# Side-chain swaps in an antibody Fv against a FeoA family protein

The binder covers a target surface made of an aromatic loop, neighbouring strands and the start of a short helix. The target is a FeoA family protein from the TACK group, and the binder is an antibody Fv with heavy and light chains.

Target sequence: MLPLSELKQGSRGRVVSIAAGHGATRRLMEMGLIPGETVEVLSNYFGPVVVRVRGVTFALGRGLASKVLVEVIE

Starting design: VH: EVQLVQSGAEVKKPGSSVKVSCKASGGTFSYSIISWVRQAPGQGLEWMGVIRPIDDKTNYAQKFQGRVTITADESTSTAYMELSSLRSEDTAVYYCARGFIYSGEDDATYWGQGTLVTVSS VL: NFMLTQPHSVSESPGKTVTISCTRSSGSSVTLVVQWYQQRPGSAPTTVIYENDERPSGVPDRFSGSIDSSSNSASLTISGLKTEDEADYYCQSFDVTLQVFVFGGGTKLTVL

Backbone model:
């Protein structure tokens, strides 16, 4: 289990929990980052973490991404 | 404490090269993202390129492709920017700027003090 | 790559509030993530806002940031303006397709 910000580009994770305040948790859940959901990391190289969740692509600042705890899916 | 200390000012002739160093302290150098940014007199900030010291991967602004080389030395925690074929319009203050690829509590960008490079005959 | 557009200059009186905009050119569906830098004359830039609305340690809470996805823009708001806030302000974001960082053109803030 590790922060979403630490997933390598091209890997997938399953959301376990969100370790954030109410406002940040609400924003993350509105993007579909809820426990049990699968997230694909499209970019995590130089800039913000870019993910795909349920076919929708969005960017997260590394701070916000670090509050999403995931299990790596091989 | 994160600090970036750059090498001193340089005066160069047209056609030569300059190599500016940026020594980082605090945090883990390998997990840094080091950008180089320049500022000509009276002008705005212009991004030149970036390196990830952990795997030496780089990317450069198209304007500088072929003239700029950014490198990093993990053993000394130092990044370098070399600009070749210098012209008078390359006269600027050159900054290194550091972010991190692993999350911490404070992901703000940290800036070096700047290095003035003057290109004149 | 996309461009970030800022007003060239803004001015306001001490004690008042100013907002500096940073608009990303059209054509991107990826959410906007912006940093704001303050640069006083003769000095290196310093970060006043990162990740849209976060303040580094030591930055007063009268500095705030926000984004508006409907207008594809970010804003830096400085309330309770002080004469020491007179500086150039730059926004910065990242083009995920080209993997390059992009700066806005800068905004000169004058406090009169």
């Amino acid at each position: 289990m590790l922060p979403l910000s630490e997933l390598k580009q091209g890997s997938r994770g399953r959301v376990v929990s969100i370790a954030a305040g109410h406002g940040a948790t609400r924003r993350l859940m509105e993007m579909g980052l809820i426990p049990g959901e699968t997230v694909e990391v499209l970019s995590n190289y130089f800039g913000p973490v870019v993910v795909r969740v349920r076919g929708v692509t969005f960017a997260l600042g590394r701070g916000l991404a670090s509050k999403v705890l995931v299990e790596v899916i091989e | 404490e994160v600090q970036l200390v750059q090498s001193g000012a340089e005066v160069k002739k047209p056609g030569s090269s300059v190599k500016v160093s940026c020594k980082a302290s605090g945090g883990t150098f390998s997990y840094s993202i080091i950008s180089w940014v320049r500022q000509a007199p009276g002008q705005g900030l212009e991004w030149m390129g970036v390196i990830r010291p952990i795997d030496d991967k780089t990317n450069y602004a198209q304007k500088f492709q072929g003239r700029v080389t950014i490198t990093a030395d993990e053993s000394t925690s130092t990044a370098y920017m070399e600009l070749s074929s210098l012209r008078s319009e390359d006269t600027a203050v050159y900054y290194c700027a550091r972010g991190f690829i692993y999350s911490g509590e404070d992901d703000a960008t940290y800036w070096g003090q700047g290095t003035l490079v003057t290109v004149s005959s | 790559n996309f461009m970030l557009t800022q007003p060239h200059s803004v001015s306001e009186s001490p004690g008042k509030t100013v907002t500096i905009s940073c608009t990303r050119s059209s054509g991107s569906s990826v959410t906007l993530v912006v940093q704001w830098y303050q640069q006083r004359p003769g000095s290196a830039p310093t970060t006043v806002i990162y990740e849209n609305d976060e303040r580094p340690s030591g930055v007063p809470d009268r500095f705030s940031g926000s984004i508006d996805s409907s207008s594809n823009s970010a804003s830096l708001t400085i309330s309770g303006l002080k004469t020491e806030d007179e500086a150039d302000y730059y926004c910065q974001s990242f083009d995920v397709t080209l993997q390059v960082f992009v700066f806005g053109g800068g905004t000169k803030l004058t406090v009169l």

Numbering runs sequentially along each chain rather than following an antibody scheme. All structures and outcomes are computed predictions about the interface, not measurements. Residues marked heavy or light belong to the binder, and each round starts from the current lead, the best design so far.

## 1. Heavy G99R

Heavy G99, in CDR-H3, has no steady target contact. Our model suggests that G99R enhances recognition of the target, and the swap is kept. The arginine makes no steady contact either. Light V33 gains target P48, while heavy S103 and D107 lose target S66 and G63, respectively. These shifts do not explain the gain.

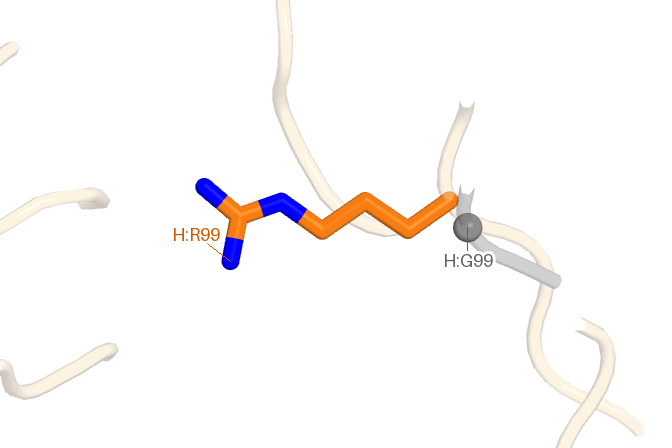
Heavy G99R, with no target residue near enough to draw; close-ups show old side chains in gray, new ones in orange and target residues in blue. These views use one predicted model apiece and draw its polar contacts as dashes; the description keeps to bonds found in a majority of the models.

## 2. Light T31N

Light T31, in CDR-L1, touches target F58 and hydrogen-bonds to the backbone of target A59. In the prediction, T31N outperforms the current lead and is carried forward. Asparagine keeps the bond and rests against A59 instead of F58, so its amide may fit this strand better.

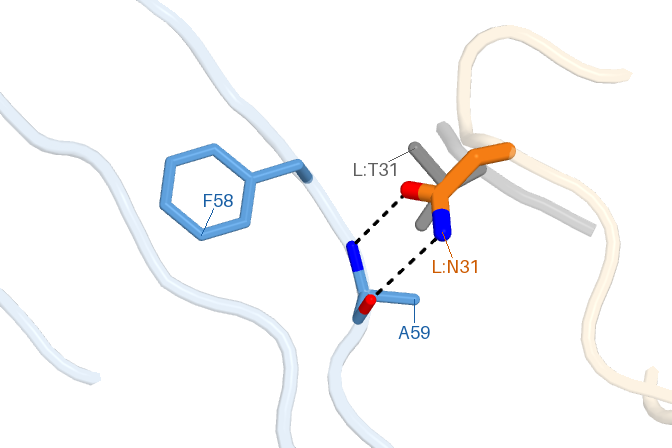
Light T31N beside target F58 and A59.

## 3. Light E51R

Light E51, in CDR-L2, lies against target G61 and G63 and hydrogen-bonds to the backbone of G63 and L64. The predicted outcome of E51R is a large loss of binding. Arginine retains only the G61 contact. Backbone NH groups exposed at the start of a helix favor a negative acceptor, which probably makes a positive side chain a poor match.

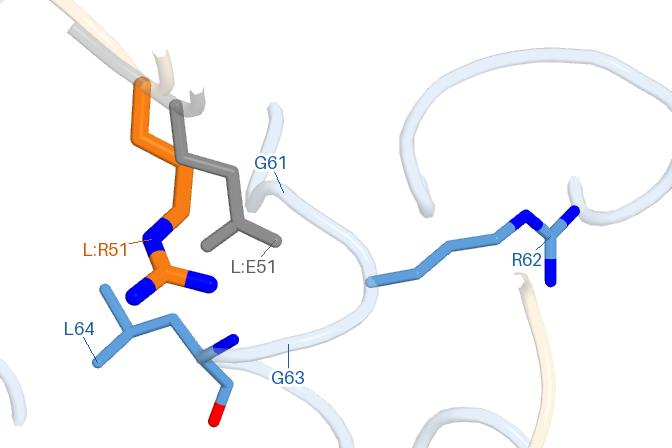
Light E51R beside target G61, R62, G63 and L64.

## 4. Light V30I

Light V30, in CDR-L1, touches target A59. Carrying V30I, the binder is expected to bind like the current lead, so valine stays. Isoleucine also reaches target T57, but the extra strand contact appears to add little.

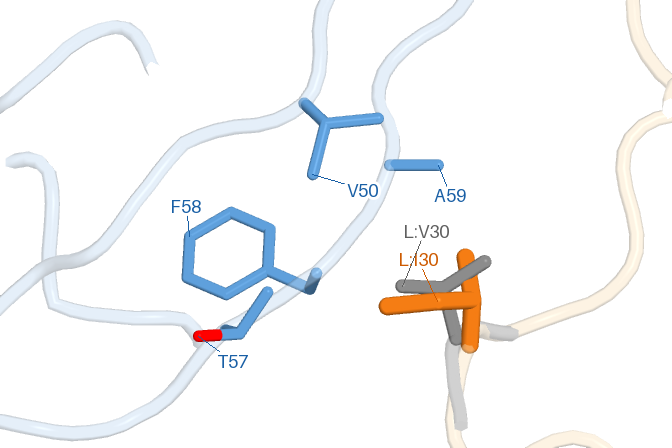
Light V30I with target V50, T57, F58 and A59.

## 5. Light F94L

Light F94, in CDR-L3, sits against target loop residues F46, G47 and P48. The modelled interface with F94L is likely worse than that of the current lead. Leucine keeps G47 and P48 but loses F46, and light E51 loses its bond to target L64. The aromatic ring probably fills this space better.

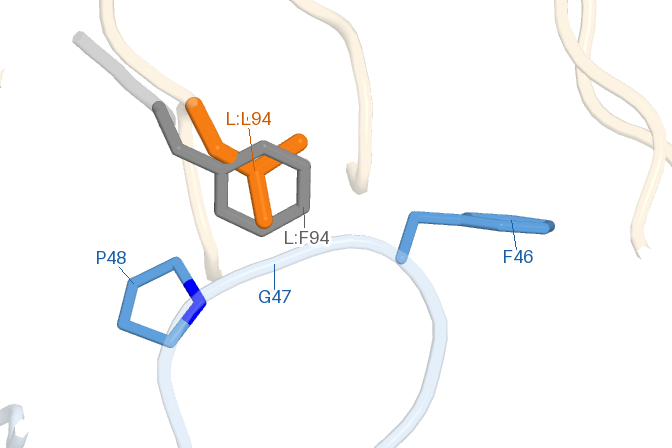
Light F94L with target F46, G47 and P48.

## 6. Heavy D107G

Heavy D107, in CDR-H3, only grazes target R62 and G63. With D107G, the predicted interaction matches that of the current lead, and the swap is not kept. Glycine has no steady contact, suggesting that the aspartate contributes little.

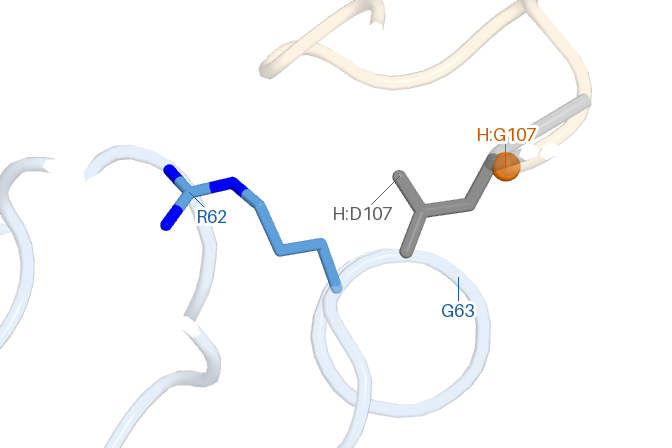
Heavy D107G near target R62 and G63.

## 7. Heavy R52I/Y102F and light E51D/F94L

Heavy R52, in CDR-H2, touches target Y45 and F46, and heavy Y102, in CDR-H3, touches target E6. Light E51 holds the start of the helix, while light F94 meets the aromatic loop. Our model suggests that these swaps together severely hinder recognition of the target. No reliable bound arrangement emerges, so the new contacts are unknown. Light F94L is unfavorable alone, but the part played by each other swap cannot be separated.

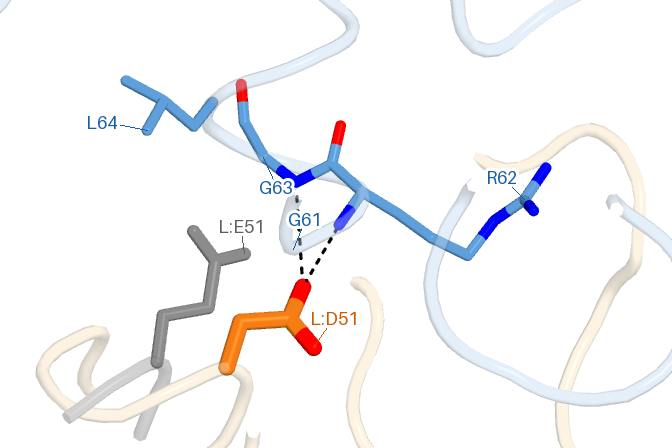
Light E51D with target G61, R62, G63 and L64.

## 8. Light F101Y

Light F101, in CDR-L3, rests against target F46. F101Y is predicted to match the current lead, which stays in place. Tyrosine trades that packing for a hydrogen bond to the F46 backbone, apparently with no net benefit.

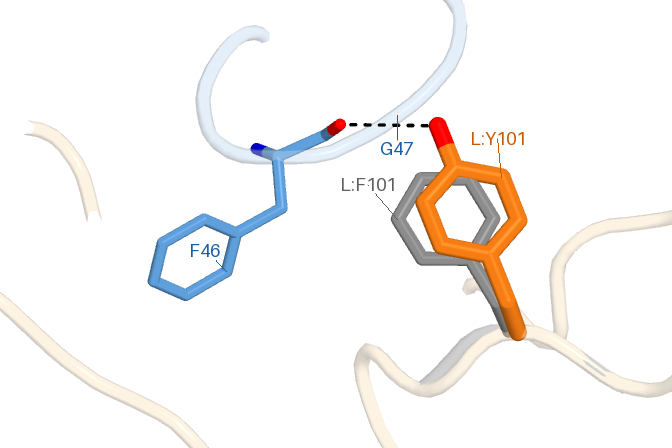
Light F101Y beside target F46 and G47.

## 9. Heavy R52Y

Heavy R52 lies along target Y45 and F46. The computed outcome of R52Y is a loss of binding. Tyrosine touches Y45 but no longer F46. The long, flexible arginine, whose charged end pairs well with aromatic rings, may be better able to span the pair.

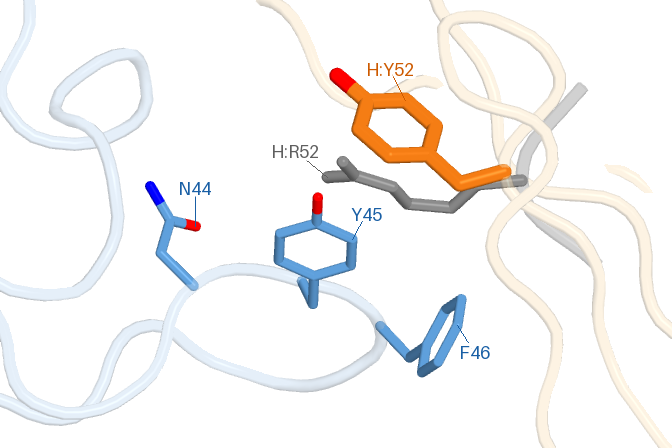
Heavy R52Y with target N44, Y45 and F46.

## 10. Heavy I101L

Heavy I101, in CDR-H3, hydrogen-bonds through its backbone to target R62. Carrying I101L, the binder is predicted to bind better than the current lead and replaces it. Leucine keeps the same bond, while light D53 loses a salt bridge to target R27. The contacts leave this improvement unexplained.

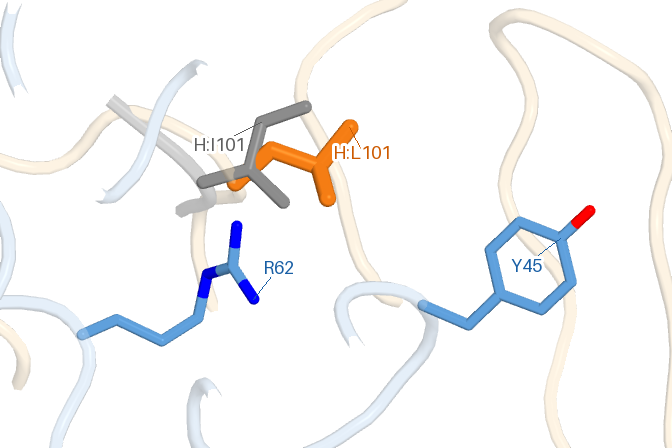
Heavy I101L near target Y45 and R62.

## 11. Heavy Y31N/K57L/D106N/D107S

Heavy K57, in CDR-H2, touches target Y45 and F46, and heavy D107 brushes target R62 and G63. Heavy Y31 (CDR-H1) and D106 (CDR-H3) have no steady contact. The modelled interface with these swaps is likely better than that of the current lead, and all four are kept.

Heavy L57 lies against target F46, heavy S107 hydrogen-bonds to the backbone of target G63, and neither asparagine makes a steady contact. Elsewhere, heavy I33 reaches target R62, light V33 meets target P48, and light D53 regains its salt bridge. No single swap can be credited.

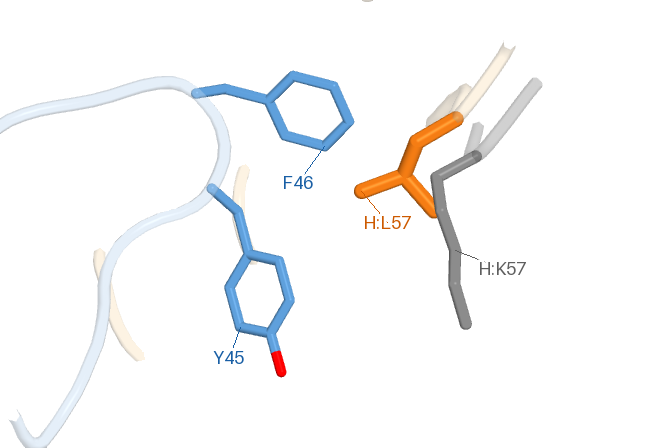
Heavy K57L beside target Y45 and F46.

## 12. Heavy L57K/N106D/S107Y and light F101Y

Heavy L57 and light F101 both touch target F46, heavy S107 bonds to target G63, and heavy N106 has no steady contact. With these swaps, the predicted interaction is about as strong as that of the current lead, which is retained.

Heavy K57 touches target Y45, heavy Y107 covers target R62 and G63, and light Y101 bonds to the backbone of target F46. Heavy D106 stays out of steady contact. Heavy positions 57 and 106 revert without net cost, suggesting tolerance, although opposing effects could cancel.

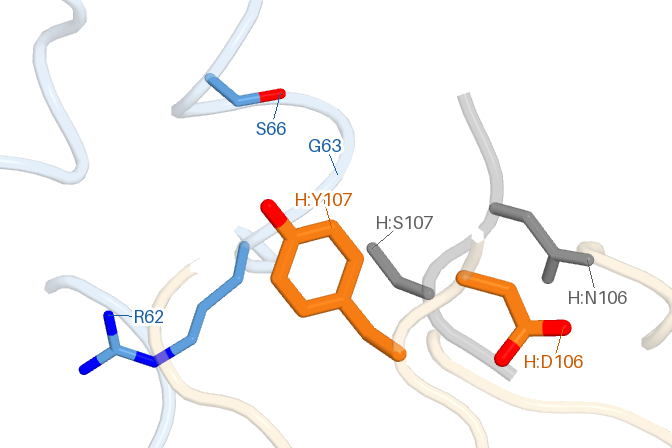
Heavy N106D/S107Y near target R62, G63 and S66.

## 13. Light F101S

Light F101 contacts target F46 in the current lead. Our model suggests that F101S does not appreciably affect recognition, and it is not adopted. Serine has no steady contact, but light Q99 now touches target F46 and heavy S103 bonds to the backbone of target G63. The ring seems dispensable, perhaps because other residues compensate.

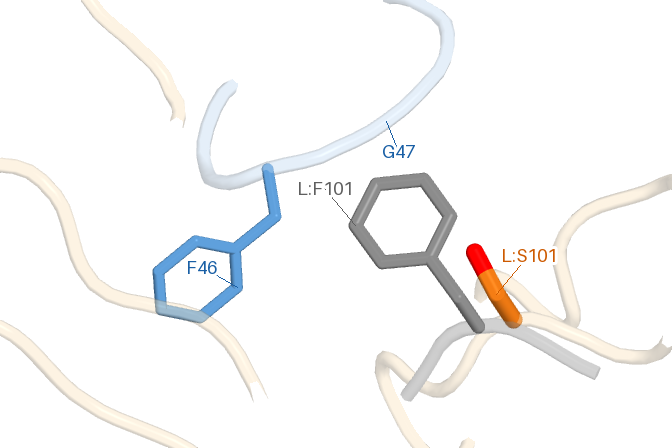
Light F101S with target F46 and G47.

## 14. Heavy F100W

Heavy F100, in CDR-H3, makes only glancing contact with target R62. F100W stands level with the current lead in the prediction and is set aside. Tryptophan likewise only skims R62, so its larger ring probably goes unused. A new bond from the heavy Y102 backbone to target S5 brings no evident benefit.

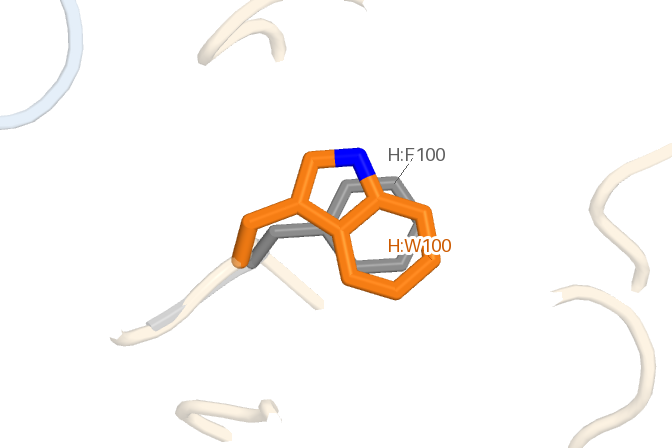
Heavy F100W, with no target residue near enough to draw.

## 15. Light V33F

Light V33, in CDR-L1, sits against target P48. The predicted outcome of V33F is a loss of binding. Phenylalanine keeps P48 and adds target G61, so lost contacts are not the explanation. The ring may be too bulky for the space between loop and helix.

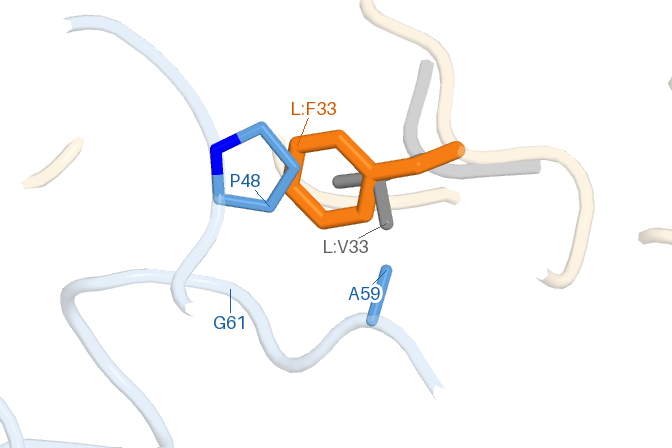
Light V33F with target P48, A59 and G61.

## 16. Light E51Y

Light E51 now hydrogen-bonds to the backbone of target R62, G63 and L64 and touches G61 and G63. Carrying E51Y, the binder is expected to bind far worse than the current lead. Tyrosine lies against G61 and R62 but makes none of those bonds. As with arginine, the likely cause is the loss of a carboxylate capping the helix.

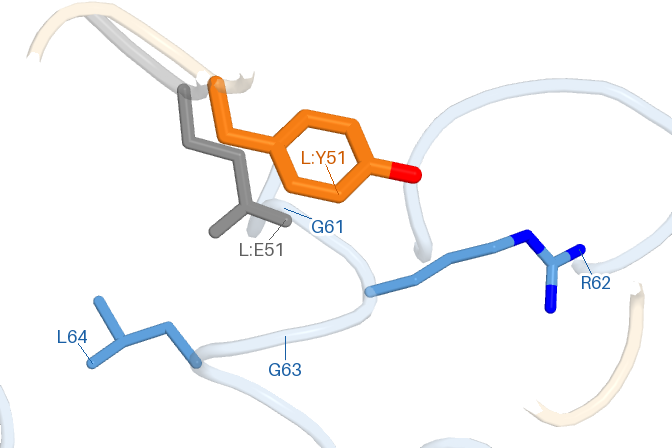
Light E51Y beside target G61, R62, G63 and L64.

## 17. Heavy S107D

Heavy S107 hydrogen-bonds to the backbone of target G63. The modelled interface with S107D is likely equal to that of the current lead, so serine stays. Aspartate loses the bond and only brushes target R62 and G63. This reversal suggests that the serine alone does not account for the gain in round 11.

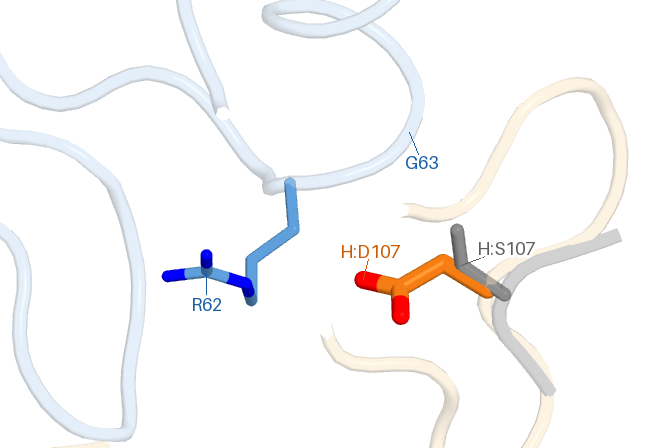
Heavy S107D near target R62 and G63.

## 18. Heavy G104W

Heavy G104, in CDR-H3, lightly touches target G63, S66 and K67. With G104W, the computed interaction matches that of the current lead, and glycine is retained. Tryptophan reaches target P3 and L69, and heavy Y102 gains target S5, while light D53 loses its salt bridge. These changes may offset one another or simply matter little.

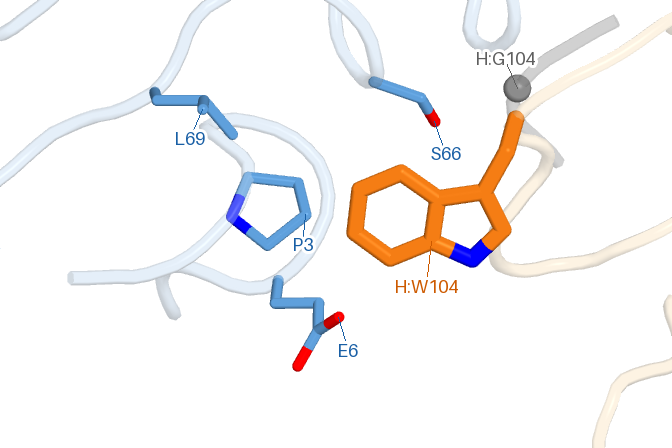
Heavy G104W with target P3, E6, S66 and L69.

## The final design and what the target favors

The best design is the lead from round 11, carrying heavy Y31N/K57L/G99R/I101L/D106N/D107S and light T31N. It is predicted to bind far better than the starting design, and its interface is modelled with confidence.

Final design: VH: EVQLVQSGAEVKKPGSSVKVSCKASGGTFSNSIISWVRQAPGQGLEWMGVIRPIDDLTNYAQKFQGRVTITADESTSTAYMELSSLRSEDTAVYYCARRFLYSGENSATYWGQGTLVTVSS VL: NFMLTQPHSVSESPGKTVTISCTRSSGSSVNLVVQWYQQRPGSAPTTVIYENDERPSGVPDRFSGSIDSSSNSASLTISGLKTEDEADYYCQSFDVTLQVFVFGGGTKLTVL

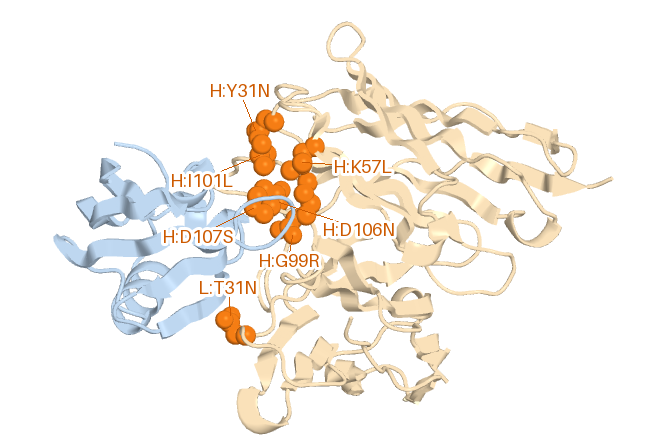
The final complex, with the target in pale blue, the binder in pale orange and side chains that differ from the start as orange spheres.

The predictions most clearly favor glutamate at light 51, accepting backbone hydrogen bonds from target R62, G63 and L64. Around the target loop from Y45 to P48, they favor an aromatic ring at light 94, arginine at heavy 52 and a compact side chain such as valine at light 33. Heavy I33, V50, L57 and N59 also surround target F46. At the backbone of target A59, asparagine is preferred to threonine at light 31.

In CDR-H3, heavy R99 and L101 are favored for reasons the contacts do not reveal. Light 30 and 101 and heavy 100, 104 and 107 tolerate the swaps tried, but extra bulk there brings no predicted gain. The changes to avoid are a positive or aromatic residue at light 51, leucine at light 94, tyrosine at heavy 52 and a large ring at light 33.